# Nanobody substitutions at a helical site of a hemerythrin-like protein

The site on the hemerythrin-like domain-containing protein from the Parcubacteria group posed a problem of mixed chemistry. Its helices displayed aliphatic and aromatic side chains among lysines and glutamates, so a binder had to cover nonpolar surface while accommodating charges of both signs.

Target sequence: MMFLEWNDIYSVNIKEIDSQHKNLFSLINKVQFSDKDKPNTKEEINKILDEMNDYAIYHFDTEEKYFKQFNYPKEEEHNGRHREYRDLVKKITEELNTKSIEENISEISNFLKKWWLGHIQNEDMQYSDFLNKNGLY

Starting nanobody (VHH) sequence: EVQLVESGGGLVQAGGSLRLSCVASGIDIDEDIVAWYRQPPGNERDWVATILQSSSLSADSVKGRFTVSRDNAKNTLYLQMNSLEPEDTATYYCWDYTHYIWGQGTLVTVSS

Structure prediction before any mutation:
């Protein structure tokens, strides 16, 4: 079962960024379906969350590089959303580590799904035309 | 037509309490990740509290004093603010991470 399924409506019409968004979806599904792998330890779940966080940082760096290179007008606002994500994920992880593994997976995976769908459809979509006009496809 | 509307702000003395409401219309906030932010006069927006599916988080500056909750039947997010301090003076906004919409804000003024 897919928890978060890619759909072309999420495309920002930039191949590198769409590929990264697809990888983020795959990682979010990996977090969600850890419940079905019953032998998962707390350490294994934390490793998956670290991988997700590292990839998110890599992805944000890719976008922020292009915003700076092409002087995207909403650069500071968009970068601010990325900083808020990093701070919030850190806080969520700290608070949820006092709960059962199953509760941690449910809360964090739902947060990741809702945050990324909202961010892609509302923030990332805004830069599509701008970056395409600057030659990025 | 799609909007979040905050209410419940006002003038309150230090040590007092207020309950803010954020009513959603045109969207369903059930299962959404929703939050309260505040903007003190002349300053940037600060995160206050977020309600997840079954858990809530709050900024250290309000922890133990503010409680966020949700009533899905009323499509409403609440912020219960206790032991208010003058530094809590701000316009309070609700934010929906899923639908990516801000409310218009409600002003809270805490007098010393």
């Amino acid at each position: 079962m897919m928890f978060l399924e890619w759909n072309d409506i999420y495309s920002v019409n930039i191949k590198e960024i769409d590929s990264q968004h697809k990888n983020l979806f795959s990682l979010i599904n990996k977090v969600q379906f850890s419940d079905k792998d019953k032998p998962n330890t707390k350490e294994e779940i934390n490793k998956i969350l670290d991988e997700m966080n590292d990839y998110a940082i890599y992805h944000f760096d890719t976008e922020e590089k292009y915003f700076k290179q092409f002087n995207y007008p909403k650069e500071e606002e968009h970068n601010g959303r990325h900083r808020e994500y990093r701070d919030l994920v850190k806080k969520i992880t700290e608070e949820l580590n006092t709960k059962s593994i199953e509760e941690n997976i449910s809360e964090i995976s739902n947060f990741l799904k809702k945050w990324w769908l909202g961010h892609i459809q509302n923030e990332d979509m805004q830069y599509s035309d701008f970056l395409n006009k600057n030659g990025l496809y | 037509e799609v909007q979040l509307v905050e209410s419940g702000g006002g003038l309150v003395q230090a040590g007092g309490s207020l309950r803010l409401s954020c009513v959603a219309s045109g969207i369903d906030i059930d299962e959404d990740i929703v939050a309260w932010y505040r903007q003190p006069p002349g300053n940037e927006r600060d995160w206050v509290a977020t309600i997840l599916q079954s858990s809530s988080l709050s900024a250290d500056s309000v922890k133990g004093r503010f409680t966020v909750s949700r009533d899905n039947a009323k499509n409403t997010l609440y912020l219960q603010m206790n032991s208010l301090e003058p530094e809590d003076t701000a316009t309070y906004y609700c934010w929906d991470y899923t639908h990516y919409i801000w409310g218009q804000g409600t002003l809270v003024t805490v007098s010393s």

All structures and effects on binding were computed predictions, not measurements. Residues were numbered sequentially along each chain, without an antibody numbering scheme. Each design made one binder substitution in the template, meaning the best design so far, and was compared with it.

## CDR2 and the surface around target Glu107

The first design, p.Leu52Lys, lowered predicted affinity sharply. Binder Leu52 had rested against target Glu107 and Phe111, whereas the lysine variant could not be placed reliably. The cost of partly burying a charge may have outweighed any attraction to the glutamate.

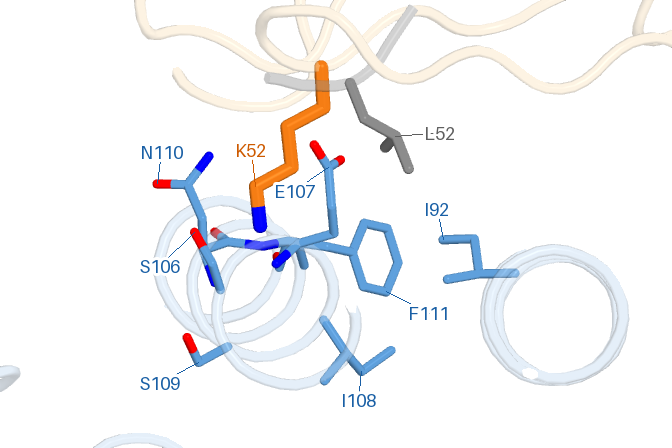
Binder p.Leu52Lys overlaid on the template pose, with the old side chain gray, the new one orange and target residues, including Glu107 and Phe111, blue. Each close-up shows one of several predicted models, with close polar atoms joined by dashes; some don't hold up in repeat predictions, and the text doesn't count them.

With p.Leu52Met, predicted affinity was essentially unchanged. Methionine kept the contact with target Glu107 but not Phe111, and target Lys114 exchanged a hydrogen bond with the binder's Glu31 backbone for one with binder Thr98. Another nonpolar side chain thus seemed acceptable, although the template kept leucine.

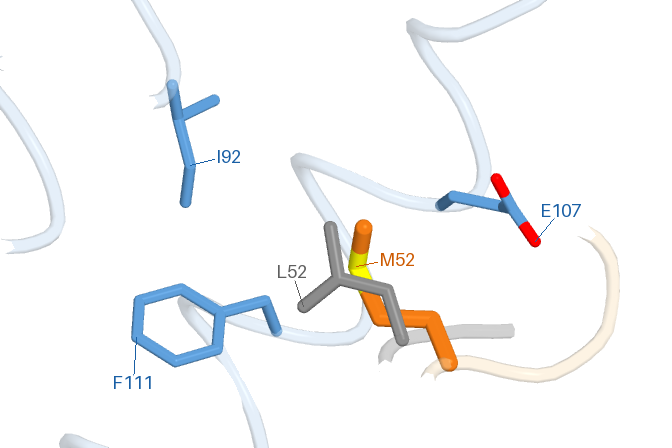
Binder p.Leu52Met with target Ile92, Glu107 and Phe111.

The neighboring substitution p.Gln53Phe left predicted affinity about level. Binder Gln53 had only grazed target Ser106, Glu107 and Asn110. Phenylalanine lay against Asn110 and made a backbone hydrogen bond with Glu107, but these contacts brought no evident benefit, and it was not retained.

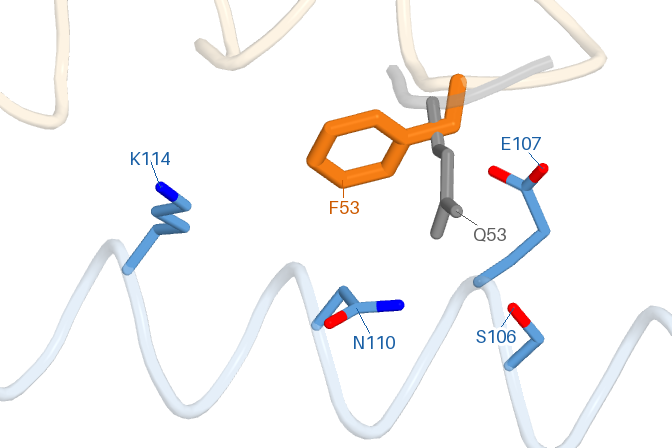
Binder p.Gln53Phe with target Ser106, Glu107, Asn110 and Lys114.

At the same position, p.Gln53Thr made no appreciable difference to predicted affinity. Threonine also formed the backbone hydrogen bond with target Glu107, while binder Leu52 lost contact with target Phe111. Side-chain size appeared to matter little here, and glutamine stayed.

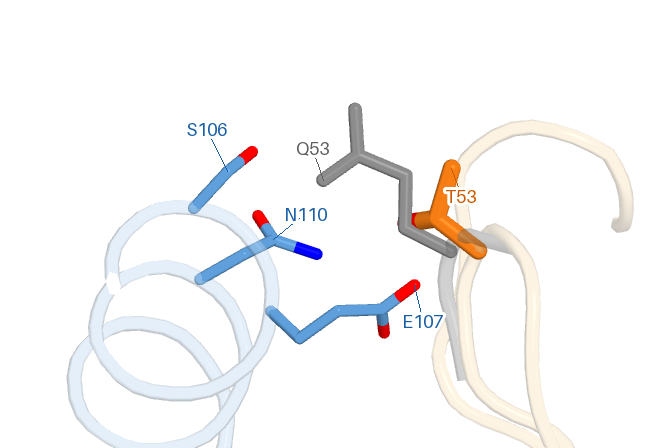
Binder p.Gln53Thr with target Ser106, Glu107 and Asn110.

The p.Ser55Thr design raised predicted affinity and became the template. Binder Ser55 had touched target Lys99; threonine also reached target Glu95 and Leu96 and hydrogen-bonded to Glu107 through both side chain and backbone. Elsewhere, binder Gln53 gained a hydrogen bond to target Ser106, and binder Thr98 to the backbone of target Lys114. The added methyl group probably improved the fit while preserving a hydroxyl for polar contacts.

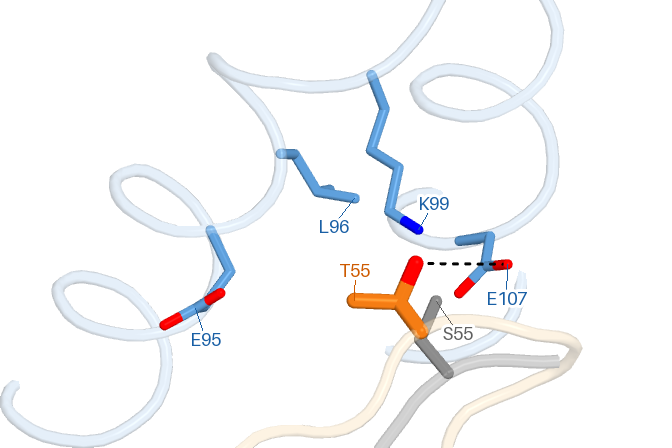
Binder p.Ser55Thr with target Glu95, Leu96, Lys99 and Glu107.

## CDR1 and target Lys114

After p.Asp32Glu, predicted affinity rose, and the substitution was carried forward. Both acidic side chains formed a salt bridge with target Lys114, and binder Thr55 now hydrogen-bonded to target Lys99. The longer glutamate may have reached its partner with less strain, but the contacts did not settle the cause.

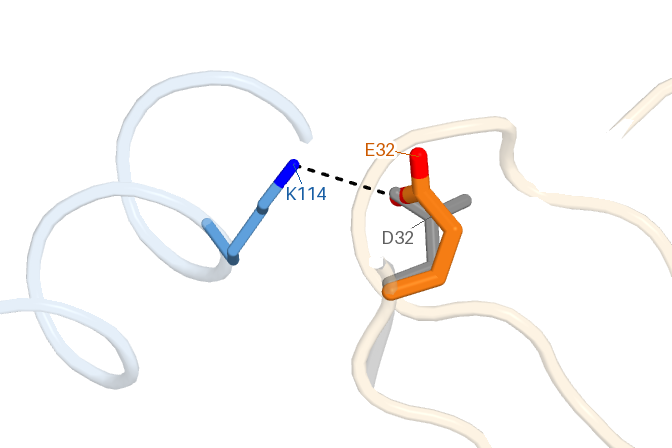
Binder p.Asp32Glu with target Lys114.

## CDR2 and the helix bearing target Ile92

Introducing p.Leu57Asn caused a large fall in predicted affinity. Binder Leu57 had nestled against target Lys91, Ile92 and Glu95, and no dependable complex emerged with asparagine. A short polar amide was presumably a poor match for isoleucine and the hydrocarbon stems of the charged residues.

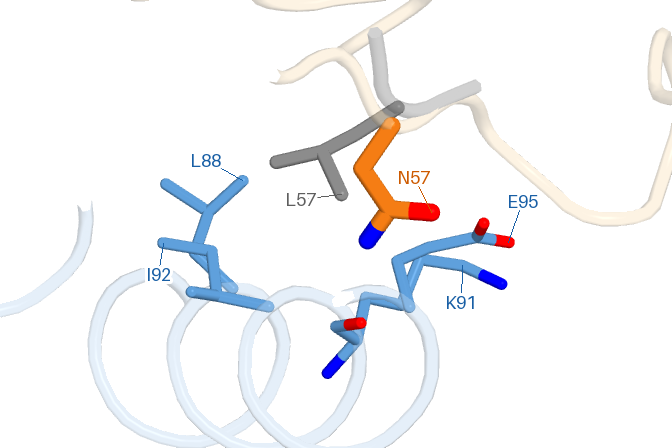
Binder p.Leu57Asn overlaid on the template pose, with target Leu88, Lys91, Ile92 and Glu95.

## CDR3 and the helix bearing target Trp115

In the p.Tyr100Leu design, predicted affinity fell. Binder Tyr100 had covered target Gly118, His119, Asn122 and Glu123 and hydrogen-bonded to Glu123; leucine merely rested against Glu123. Binder Glu31 and Glu32 also lost their polar links to target Lys114, as did binder Tyr37 to target Glu84. New contacts from binder Asp30, Ile33 and Gln53 apparently did not compensate.

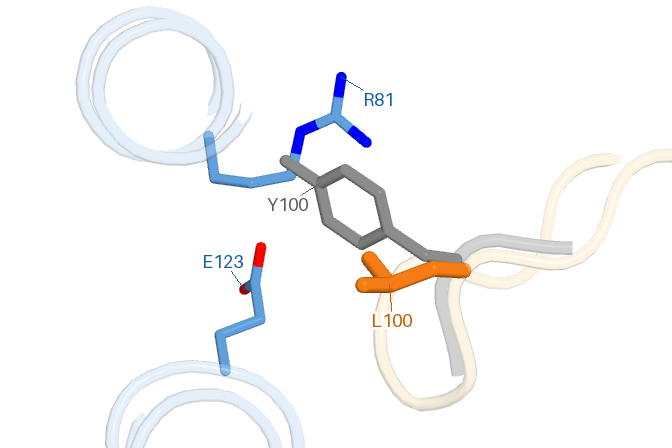
Binder p.Tyr100Leu with target Arg81 and Glu123, the earlier binder overlaid on the new pose.

The substitution p.Thr98Leu increased predicted affinity and joined the template. Binder Thr98 had touched target Lys114 and hydrogen-bonded to its backbone. Leucine gave up that bond but lay against both Lys114 and target Leu117, while binder Tyr97 gained contact with target Phe111. The added nonpolar packing seemed to be worth more than the hydrogen bond.

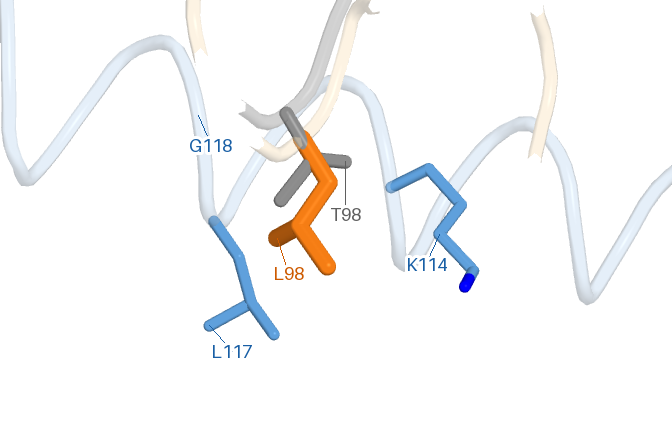
Binder p.Thr98Leu with target Lys114, Leu117 and Gly118.

With p.Tyr97Asp, predicted affinity dropped steeply. Binder Tyr97 had sat against target Leu88, Phe111 and Trp115, whereas the variant's placement was uncertain. A small carboxylate probably could neither cover this hydrophobic patch nor shed its water cheaply beside it.

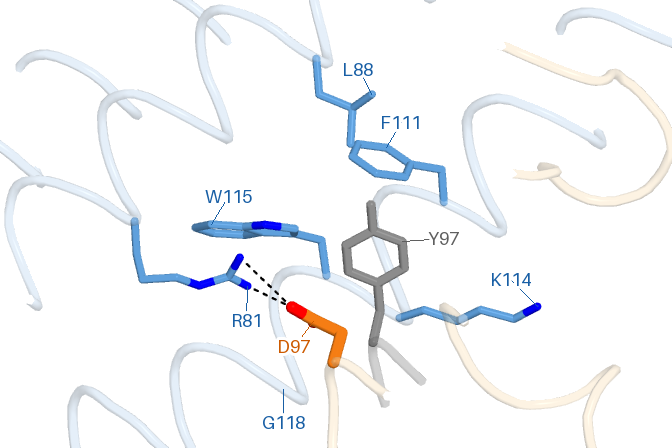
Binder p.Tyr97Asp with target residues including Leu88, Phe111 and Trp115.

## CDR2 and CDR3 along target Ser106 to Glu123

The p.Gln53Glu design held predicted affinity roughly steady and was not adopted. Glutamate preserved glutamine's hydrogen bond to target Ser106 and contact with target Glu107, and added packing against Ser106. It also brought a like charge near Glu107, a repulsion that was perhaps screened by solvent or offset by the packing.

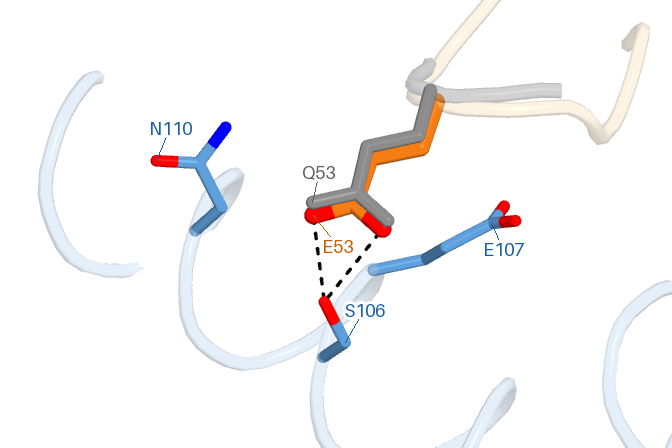
Binder p.Gln53Glu with target Ser106, Glu107 and Asn110.

In CDR3, p.Tyr100Ile reduced predicted affinity. Isoleucine still touched target Gly118, Asn122 and Glu123, but lacked tyrosine's contact with target His119 and its hydrogen bond to Glu123. Together with the leucine result, this suggested that hydrophobicity alone was insufficient, although neither design separated the role of the ring from that of its hydroxyl.

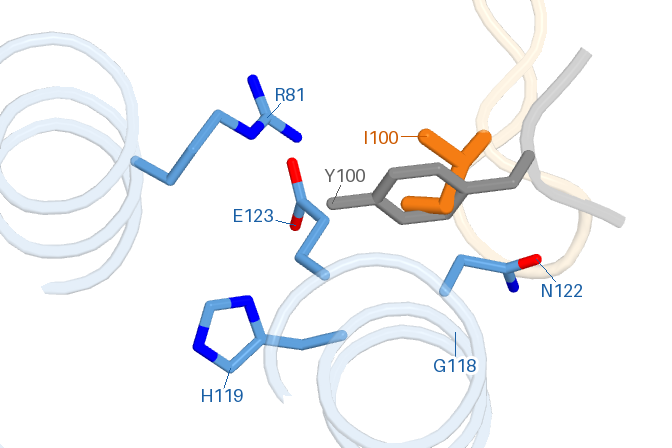
Binder p.Tyr100Ile with target Arg81, Gly118, His119, Asn122 and Glu123.

## CDR2 near target Glu95

The substitution p.Leu57Gly cut predicted affinity severely. Glycine removed the side chain that had met target Lys91, Ile92 and Glu95, and no trustworthy binding arrangement was found. Because no polar side chain was introduced, lost nonpolar packing offered a likely explanation common to glycine and asparagine.

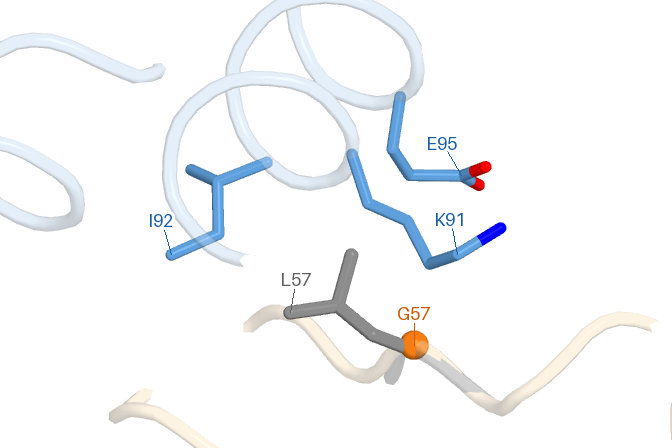
Binder p.Leu57Gly overlaid on the template pose, with target Lys91, Ile92 and Glu95.

Following p.Ser56Gly, predicted affinity scarcely moved. Serine and glycine alike only brushed target Glu95, so this side chain seemed to contribute little. Binder Gln53 gained a backbone hydrogen bond with target Glu107, without evident benefit, and serine was kept.

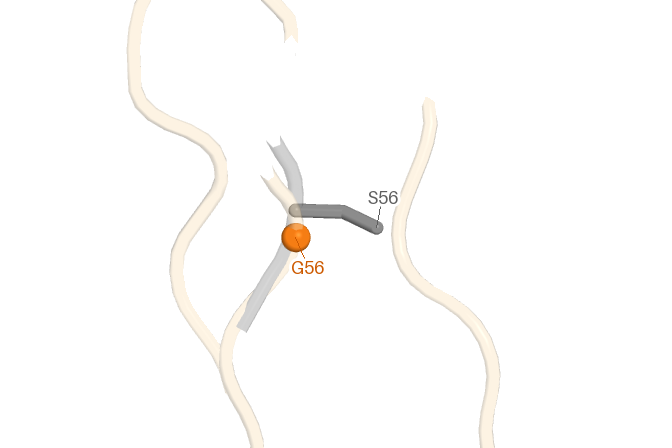
Binder p.Ser56Gly, with no target residue close enough to be drawn.

The p.Leu57Ile design roughly matched the template in predicted affinity and did not replace it. Isoleucine met target Lys91, Ile92 and Glu95 as leucine had, suggesting that nonpolar bulk mattered more than the position of the branch.

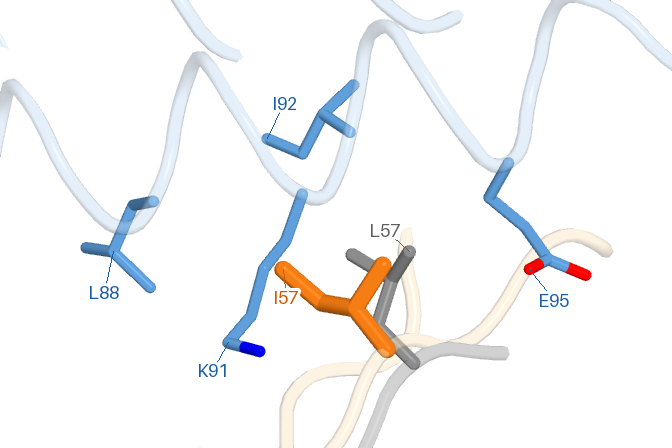
Binder p.Leu57Ile with target Leu88, Lys91, Ile92 and Glu95.

## The whole interface

The best design combined p.Asp32Glu, p.Ser55Thr and p.Thr98Leu. Its predicted affinity was far above that of the starting nanobody, and its interface was modelled with confidence.

Final nanobody sequence: EVQLVESGGGLVQAGGSLRLSCVASGIDIDEEIVAWYRQPPGNERDWVATILQSTSLSADSVKGRFTVSRDNAKNTLYLQMNSLEPEDTATYYCWDYLHYIWGQGTLVTVSS

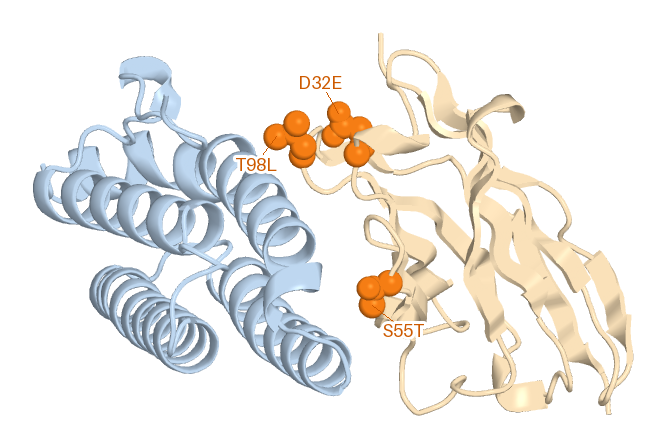
The final complex, with the target pale blue, the binder pale orange and the side chains from p.Asp32Glu, p.Ser55Thr and p.Thr98Leu as orange spheres.

The predictions favored nonpolar and aromatic binder side chains laid along the target's helices. Binder position 52 suited leucine or methionine near target Glu107 and Phe111, and position 57 suited leucine or isoleucine against target Ile92. In CDR3, the preferred residues were Tyr97 on target Leu88, Phe111 and Trp115, Leu98 against target Lys114 and Leu117, and Tyr100 reaching target His119 and Glu123.

Among polar residues, the predictions favored binder Thr55, bridging target Lys99 and Glu107, and binder Glu32, paired with target Lys114. Binder positions 53 and 56 tolerated the replacements tried. Binder Glu31, Ile33 and Ser54 and framework Tyr37, Trp47 and Asp60 also made contacts, but their importance was untested.

The changes to avoid, by these predictions, were lysine at binder position 52, asparagine or glycine at 57, aspartate at 97 and, less severely, leucine or isoleucine at 100. Despite the site's many charges, the modelled preference was for a binder that kept its hydrophobic contacts intact and placed polar partners around them.